# Two helices on a bile acid dehydratase: reading a binder edit by edit

The target is bile acid 7-alpha dehydratase from Oceanospirillales, and the binder is a 65-residue minibinder.

Target sequence: MTLEERIEKLEALEDIRQLKHRYLNACDLKEVEAIRDCFAEGDIVIDYGPIGLFKDRDSFVGLFQEMACHDHVIDLHHGANPEIEVDGNQASARWALYYFNINGDTGATRQLGGFYQDEYRRIAGSWRIIKTTFKAHSISE

Starting design: VLTPEERETERAMRRLRARIRELREAMAESGDSSNAGGAMEFAAWLFEDALEELEKKSRRSKRKR

Here is the predicted structure of the unmutated complex.
């Protein structure tokens, strides 16, 4: 592996970390266009289990707007412990998630722990999510 | 006569009701003793909260007429 290839890999690792953090923050802050922009255009896979299976970014964003873009939805998504593999313009990662939700109308709280399995592609110089699956591991009120 | 916004809210409520129904049916079939059962219940809570909010919004909009 050349020095240039090693540097490109390290930059990709950091870019991918920033991409995932940006996605999670955008979800918490209800930044709908930022959420959309984290995903590639065209055919992708978002498989969030019981939440739904989505084959394009617009269908996912549509559900997000219906479900999450309300004042009572108070969310915090912490992604951590990434294990990232980069191969040229493709990459994959596993992320732990801690998710905390408050219903601002009732005061109810809910917590969810689990793992994302993600795939990324670099397109026109930017990394985008092309596949993300989530499996819940622990749930608490 | 519903406005375009009110019509979109009604469609959103119908989609959420369908998702909740399908999820509750899946929970009943699974026996509900696993992480999968807990994950389904978590999703149902989020969908039900969203549906309740949209129903409130729909009632407020209709009263403004």
């Amino acid at each position: 592996m050349t020095l240039e290839e090693r540097i490109e890999k390290l930059e990709a690792l950091e870019d991918i970390r920033q991409l995932k953090h940006r996605y999670l923050n955008a979800c918490d802050l209800k930044e709908v266009e930022a959420i959309r922009d984290c995903f590639a255009e065209g055919d992708i896979v978002i498989d969030y289990g019981p939440i739904g299976l989505f084959k394009d970014r617009d269908s996912f964003v549509g559900l997000f707007q219906e479900m999450a873009c309300h004042d009572h939805v108070i969310d915090l998504h912490h992604g951590a412990n990434p294990e990232i593999e980069v191969d040229g313009n493709q990459a994959s990662a596993r992320w732990a998630l801690y998710y905390f939700n408050i219903n601002g109308d009732t005061g109810a709280t809910r917590q969810l722990g689990g793992f994302y399995q993600d795939e990324y592609r670099r397109i026109a110089g930017s990394w985008r999510i092309i596949k993300t699956t989530f499996k819940a591991h622990s749930i608490s009120e | 006569v519903l406005t375009p916004e009110e019509r979109e809210t009604e469609r959103a409520m119908r989609r959420l009701r369908a998702r909740i129904r399908e999820l509750r049916e899946a929970m009943a079939e699974s026996g509900d003793s696993s992480n999968a059962g807990g994950a389904m219940e978590f999703a149902a809570w989020l969908f039900e909260d969203a549906l309740e909010e949209l129903e409130k919004k729909s009632r407020r909009s209709k009263r403004k007429r």

Every structure and every outcome here is a computed estimate of how good the interface looks; no experiment stands behind any of them.

The target's site is mixed. A helix offers L63, E66 and M67, with P50 and I51 close by. Loops bring H70, H72 and D105, and strands add Y99, N103, R110, L112 and I139, with E141 near the chain's end.

The binder meets it with two helices. On helix 1, R15 forms a salt bridge with the target's E66, R19 hydrogen-bonds to the backbone of I51 and covers L63, and L23 rests on P50. On helix 2, F47 fills the space between I51, L63 and M67, while D49 pairs with R110 and K56 with D105. E8 and E53 sit near target acids, E66 and D105, where like charges meet.

Each design below is made from the best design so far, which at first is the starting design.

## 1. R15→W / L16→M / K56→R

What happens when an aromatic ring replaces one of the binder's charged residues? In the best design so far, R15 and K56 form salt bridges with the target's E66 and D105, while L16 only grazes E66.

The edited design underperforms in silico, so the starting design stays the best. W15 now lies against L63, M16 reaches E66 and M67, and R56 has no lasting partner. R19 shifts its hydrogen bond from the backbone of I51 to that of P50 and leaves L63, while K57 gains one to H70. The likely reason is the loss of both salt bridges, since tryptophan carries no charge to offer E66.

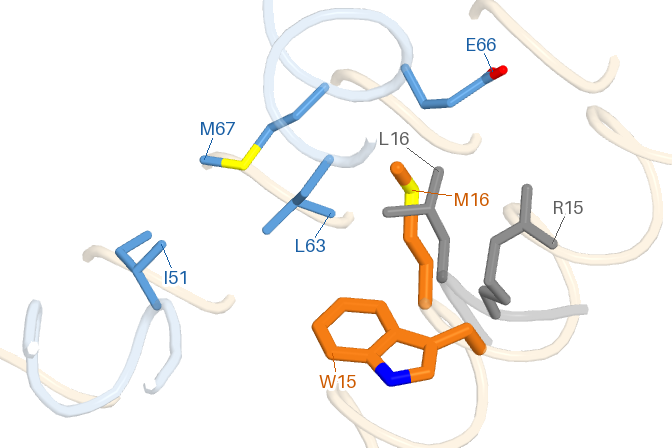
R15→W and L16→M, with the old side chains in gray, the new ones in orange and the target's I51, L63, E66 and M67 in blue. The close-ups each come from a single predicted structure, whose polar contacts are dashed; the text counts only contacts that most of the models share.

## 2. L23→A / N35→E

How much does one leucine matter at the edge of helix 1? L23 rests on the target's P50. N35, at the start of helix 2, skims A136, H137 and I139.

This design underperforms in silico by a wide margin and is dropped. A23 no longer holds on to the target, E35 leans on H137, and F42 loses its contact with Q111. Alanine is probably too small to cover P50, although the edit at N35 may share the blame.

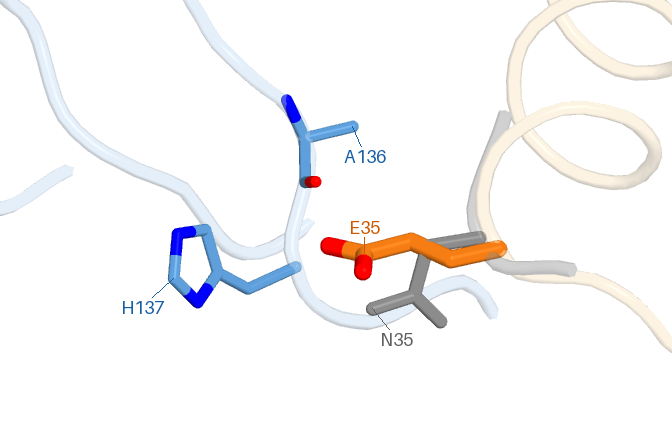
N35→E beside the target's A136 and H137.

## 3. L16→M / K57→R

Can two conservative swaps shift the balance? L16 brushes the target's E66 and K57 brushes H70, so neither residue does much in the best design so far.

The result is a draw: the edited design performs about as well in silico, and the best design so far is kept. M16 settles against E66 and M67, and R57 hydrogen-bonds to H70. These gains lie at the rim of the interface, which may be why they add so little.

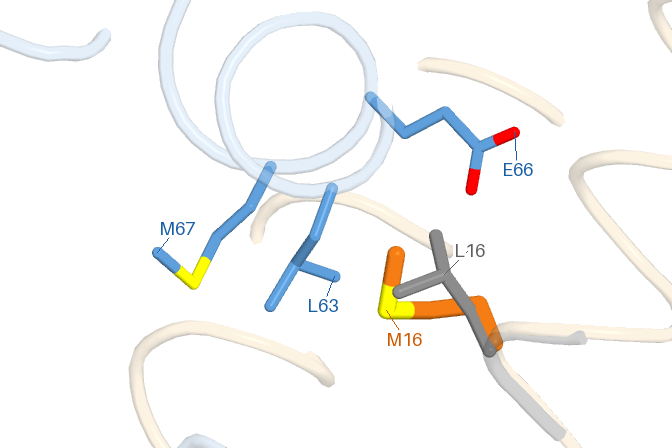
L16→M near the target's L63, E66 and M67.

## 4. R15→K / R19→P / L46→I

Is keeping the charge at R15 enough when its neighbors change too? R15 pairs with the target's E66, and R19 bonds to the backbone of I51 and covers L63. L46, on helix 2, lightly touches several residues, among them M67 and R110.

In silico, this design falls far short of the best so far, which stands. The model finds no reliable placement for the binder, so there are no new contacts to read. Proline is a poor fit inside a helix, and R19→P is a plausible culprit, but the trial does not isolate it.

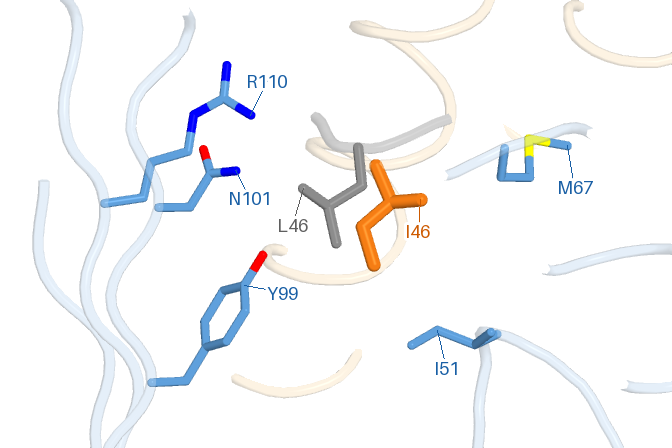
L46→I among the target's I51, M67, Y99, N101 and R110.

## 5. R15→H / E53→D

What if both ends of the interface keep their polar character but change size? R15 forms the salt bridge with the target's E66. E53 lies against H70 and H72, uncomfortably near the acid D105.

The edited design underperforms in silico and is not carried forward. H15 still touches E66 and hydrogen-bonds to it. D53 gains a hydrogen bond to H70 and keeps H72, yet remains close to D105, and A50 now reaches H70. Histidine is usually neutral, or only partly charged, so it probably answers E66 less well than arginine does.

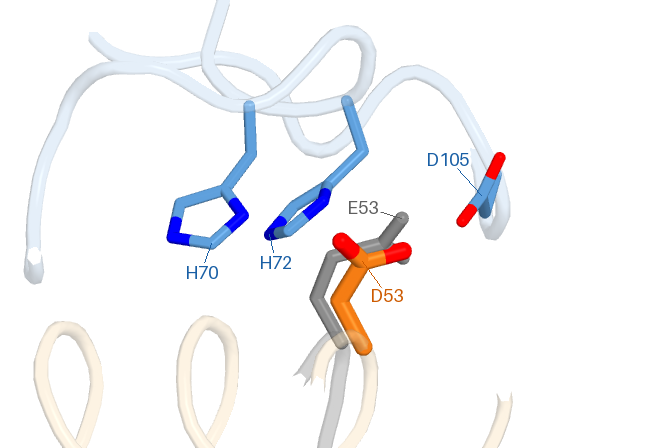
E53→D near the target's H70, H72 and D105.

## 6. R19→K / E53→T

Does lysine do arginine's work at position 19, and does E53 need its charge? R19 bonds to the backbone of the target's I51 and covers L63, while E53 touches H70 and H72 with D105 nearby.

Again the best design so far survives, as this one underperforms in silico. K19 keeps L63 but loses the bond to I51, and T53 still touches both histidines. Elsewhere, D49 trades its salt bridge with R110 for contacts with H72, W45 moves from E141 to N101, and F42 leaves Q111. The lost pairing of D49 with R110 may explain much of the drop, though neither edit can be singled out.

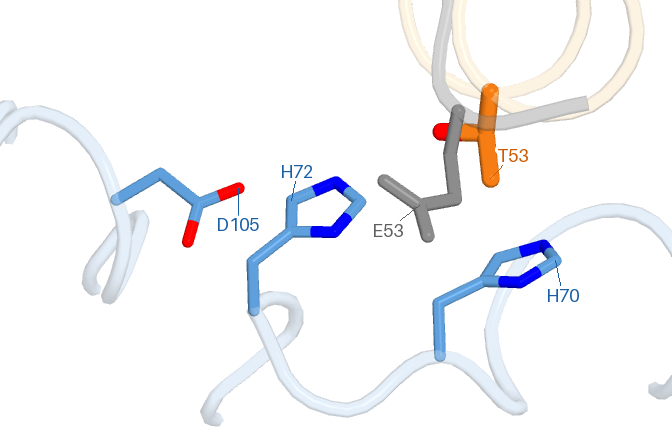
E53→T near the target's H70, H72 and D105.

## 7. L46→N / D49→G

What does the middle of helix 2 contribute? L46 lightly touches the target's M67, R110 and their neighbors. D49 forms a salt bridge with R110 and a hydrogen bond to N103.

Without these two side chains, the design underperforms in silico by a wide margin, and it is set aside. N46 rests on M67, but G49 merely grazes H72. The disturbance spreads: R19 loses its bond to I51, L23 leaves P50 and F42 leaves Q111. Glycine has no side chain with which to answer R110, which is a likely part of the cause.

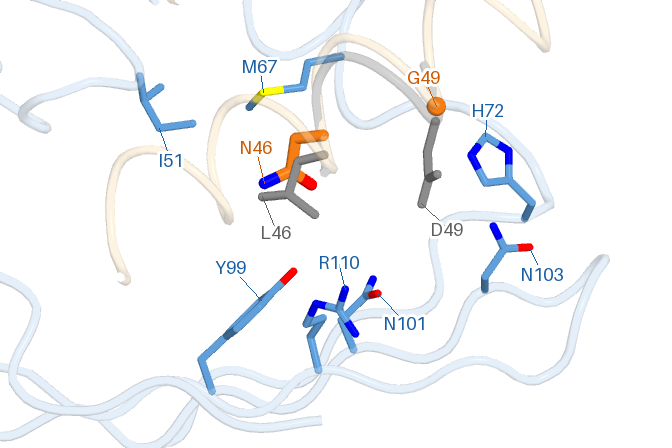
L46→N and D49→G among the target's I51, M67, H72, Y99, N101, N103 and R110.

## 8. F42→M / W45→N / L54→Y

Can helix 2 give up two aromatic residues and gain one elsewhere? F42 covers the target's Y99, R110, Q111, L112 and I139. W45 lies on R110 and E141, and L54 on H70.

This design outperforms the best so far in silico and takes its place. M42 rests on R110, L112 and E141, and its backbone hydrogen-bonds to E141. N45 also bonds to E141, and Y54 touches E66 as well as H70. L46 gains R110, while A43 lets go of I51. A polar asparagine plausibly suits the charged E141, but the three edits arrive together and share the credit.

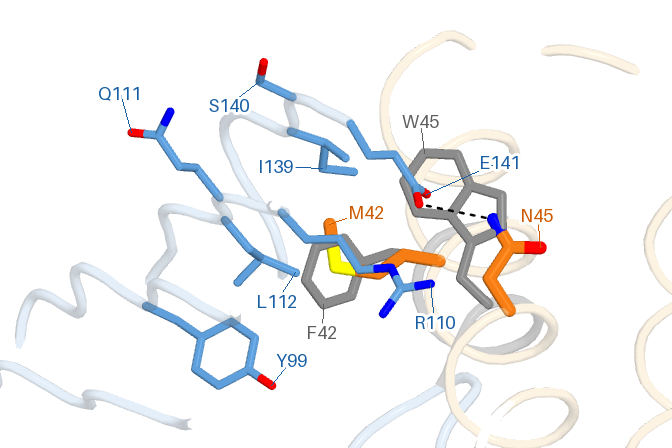
F42→M and W45→N near the target's Y99, R110, Q111, L112, I139, S140 and E141.

## 9. N35→D / F47→L / E53→R

Would reversing the charge at E53 help, given the target's D105 beside it? E53 also touches H70 and H72. F47 fills the space between I51, L63 and M67, and N35 skims the strand around H137.

The edited design underperforms in silico, leaving M42, N45 and Y54 in the best design so far. R53 does form a salt bridge with D105 and a hydrogen bond to H72. L47, however, keeps only M67, D35 just grazes I139, and A43 returns to I51. The smaller leucine probably leaves I51 and L63 poorly covered, a loss the new salt bridge does not repay.

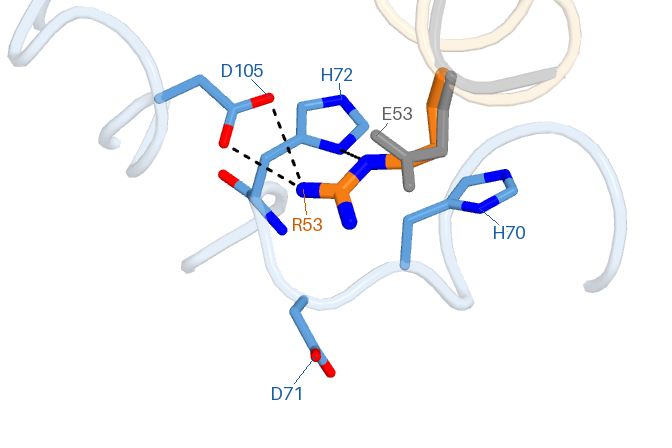
E53→R near the target's H70, D71, H72 and D105.

## 10. R19→Y / E41→L / E53→Q

What if three polar or charged positions change at once? R19 holds the backbone of the target's I51 and covers L63, E41 grazes E141, and E53 touches the two histidines close to D105.

The design underperforms in silico by a wide margin and is rejected. The binder has no dependable predicted position, so the contacts cannot say which edit matters most. Tyrosine lacks arginine's charge and long, flexible chain, which may count against it at position 19.

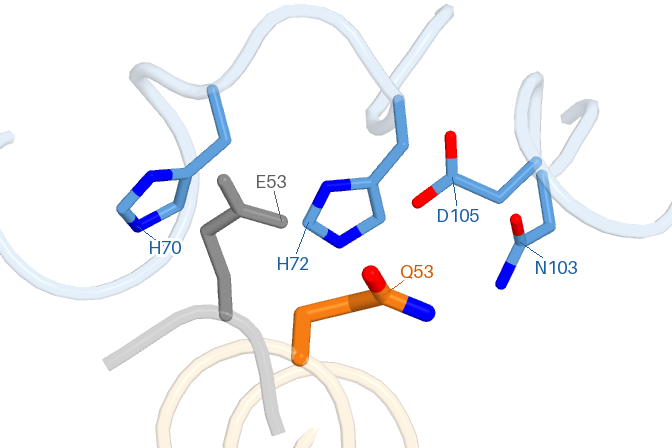
E53→Q near the target's H70, H72, N103 and D105.

## 11. M27→I / E53→D

Does shortening the acid at position 53 matter in the current background? E53 touches the target's H70 and H72 but sits near D105, a like charge. M27 has no lasting contact with the target.

Here the edited design outperforms the best so far in silico and replaces it. D53 hydrogen-bonds to H70, still touches both histidines and no longer crowds D105. The backbone of D49 gains a hydrogen bond to H72, and I27 stays clear of the target. Easing the repulsion with D105 is a reasonable explanation, though M27→I came along too.

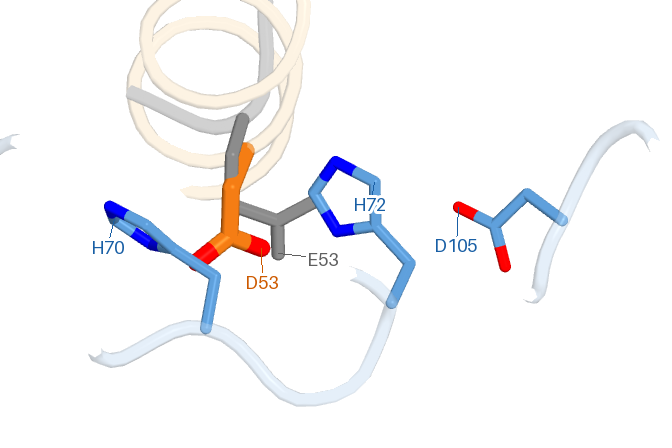
E53→D near the target's H70, H72 and D105.

## 12. L23→F / N35→Q / F47→H

Can other rings serve at positions 23 and 47? L23 rests on the target's P50, and F47 fills the space between I51, L63 and M67. N35 now hydrogen-bonds to the backbone of H137.

By a wide margin, this design underperforms in silico, and the best so far is unchanged. F23 still covers P50, and Q35 keeps its bond while also touching H137. H47 keeps only M67, and A43 and L46 lose P50 and M67. Histidine is more polar than phenylalanine, so it probably suits this greasy spot less well.

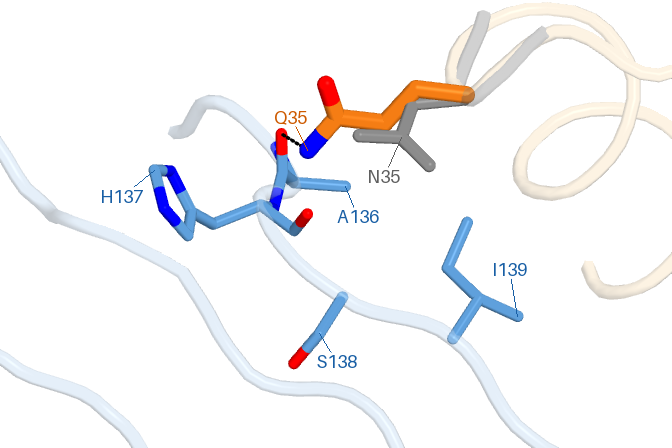
N35→Q near the target's A136, H137, S138 and I139.

## 13. R19→L / K56→R / K57→Q

Is it the length of R19 that counts, or its polar end? It both bonds to the backbone of the target's I51 and covers L63. K56 pairs with D105, and K57 has no lasting contact.

The edited design falls far behind in silico and is not kept. No trustworthy arrangement of the two proteins emerges. Leucine could still cover L63, but its side chain cannot hydrogen-bond to I51, which may be what is missed.

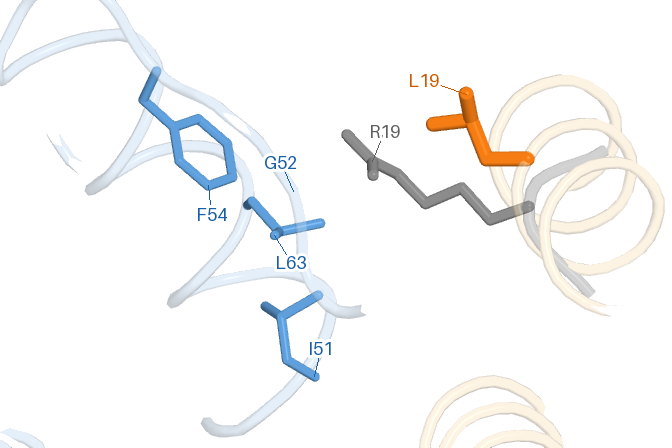
R19→L laid onto the earlier design's pose, near the target's I51, G52, F54 and L63.

## 14. R15→H / A39→D

What does a new acid do where helix 2 skims a mostly nonpolar patch? A39 grazes the target's P50, A136 and I139, and R15 forms its salt bridge with E66.

This design underperforms in silico by a wide margin, and the best so far holds. Its predicted placement is too uncertain to interpret. A charged aspartate is likely a poor neighbor for that patch, though R15→H also weakens the answer to E66.

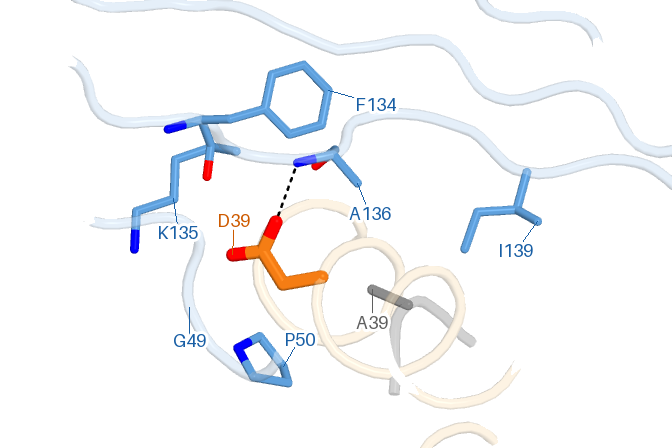
A39→D near the target's G49, P50, F134, K135, A136 and I139.

## 15. N35→W / G38→Y / N45→W

Would more aromatic surface strengthen this end of helix 2? N35 bonds to the backbone of the target's H137, N45 bonds to E141, and G38 grazes I139 and E141.

The edited design underperforms in silico, and by a wide margin, so it goes no further. The rings do find partners: W35 meets K135, Y38 meets H137, S138 and I139, and W45 meets R110, I139 and E141. A39, E41 and A43 also gain contacts, with P50, I139 and I51. But the hydrogen bonds from N35 and N45 vanish, M42 loses E141 altogether, and L46 loses R110. Added bulk probably does not make up for the polar contacts it displaces.

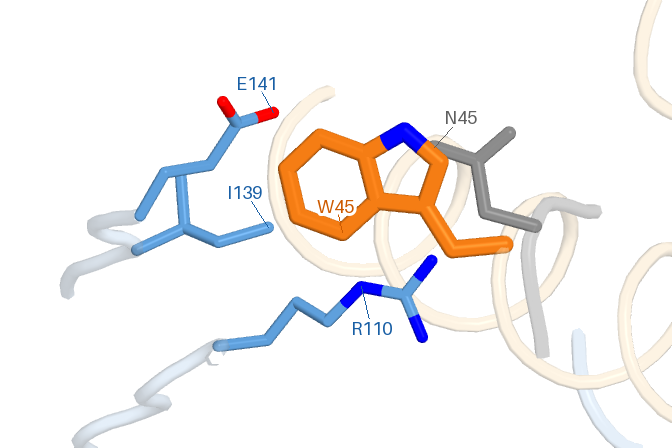
N45→W near the target's R110, I139 and E141.

## 16. L23→Y / F47→L / D53→N

Can three modest substitutions be tolerated together? L23 rests on the target's P50, F47 covers I51, L63 and M67, and D53 bonds to H70 and touches H72.

The answer in silico is a design that underperforms by a wide margin, and it is discarded. The model cannot place it with confidence. Leucine's smaller size at position 47 may again leave the pocket underfilled, but the other two edits are equally open to suspicion.

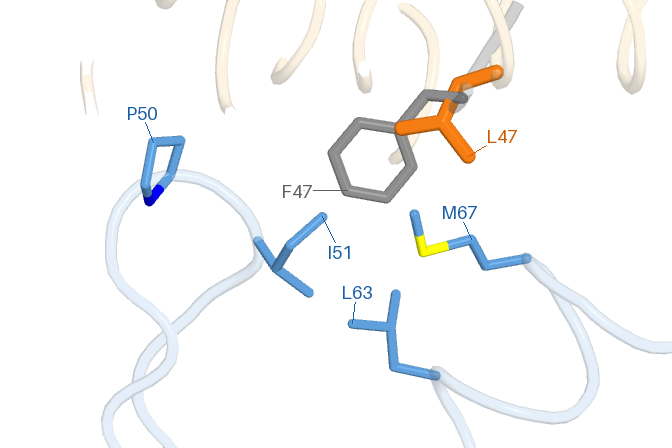
F47→L laid onto the earlier design's pose, near the target's P50, I51, L63 and M67.

## 17. R19→A / L46→Y / Y54→M

What if one long side chain is cut short while two others change character? R19 holds I51 and L63 on the target, L46 rests on M67 and R110, and Y54 touches E66 and H70.

The best design so far remains in place, because this one underperforms in silico by a wide margin. Its interface cannot be read reliably. Alanine is too short to replace what R19 does, which is one likely contributor among the three.

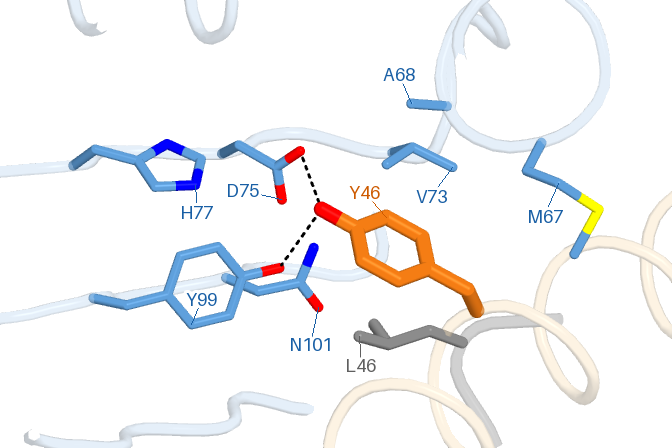
L46→Y near the target's M67, A68, V73, D75, H77, Y99 and N101.

## 18. R15→T / L23→Y / A50→E

Is there room for a larger, charged residue at position 50? A50 lies against the target's M67. R15 pairs with E66, and L23 rests on P50.

The design underperforms in silico by a wide margin and is not carried forward. Once more, no credible pose appears. Glutamate brings bulk and negative charge to a spot beside nonpolar M67, and threonine removes the positive charge facing E66; either could do harm.

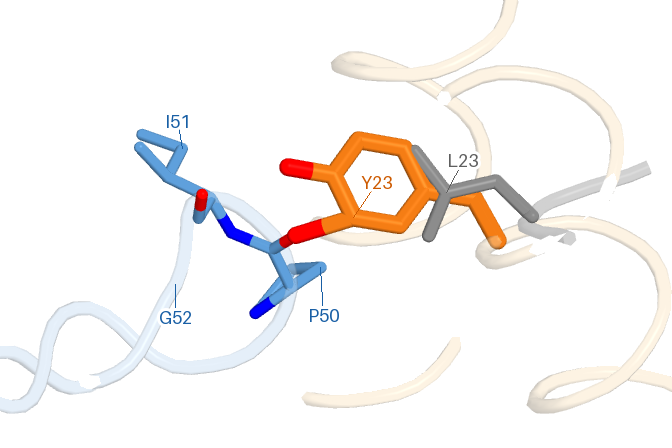
L23→Y near the target's P50, I51 and G52.

## The design that remains

The overall best is the design from trial 11. It differs from the start by M27→I, F42→M, W45→N, E53→D and L54→Y, and it outperforms the start in silico.

Final design: VLTPEERETERAMRRLRARIRELREAIAESGDSSNAGGAMEMAANLFEDALEDYEKKSRRSKRKR

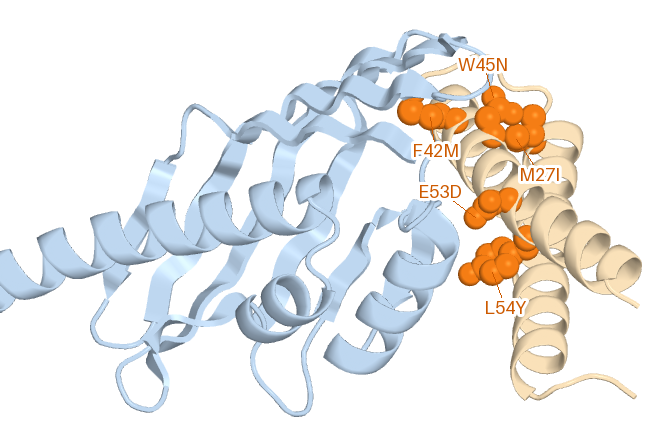
The whole final complex, with the target in pale blue, the binder in pale orange and the side chains that differ from the start as orange spheres.

## What this target wants from a binder

The predictions favor a positive residue facing E66, and arginine at position 15 is the best supported: every design that replaces it does worse, though always alongside other edits. Arginine is also favored at 19, where a long side chain can cover L63 and bond to the backbone of I51. Lysine there keeps only the first of these contacts.

Greasy contacts need the right size. Leucine at 23 suits P50, and phenylalanine at 47 covers I51, L63 and M67 better than leucine or histidine does. Small alanine at 50 fits beside M67. L46 also seems worth keeping, though no trial tests it alone.

On helix 2, an acid at 49 answers R110, and lysine at 56 pairs with D105. A short acid at 53 reaches H70, and in the final design it does so without crowding D105. Methionine at 42, asparagine at 45 and tyrosine at 54 are favored as a set; their separate shares are unknown.

The predictions advise against proline within helix 1, an acid at 39 beside the nonpolar patch, and bulky rings at 35, 38 and 45 that displace hydrogen bonds. These warnings, too, come from combined edits. A new contact is not enough by itself: several designs gain one and still do worse because, it seems, they lose something the interface needs more.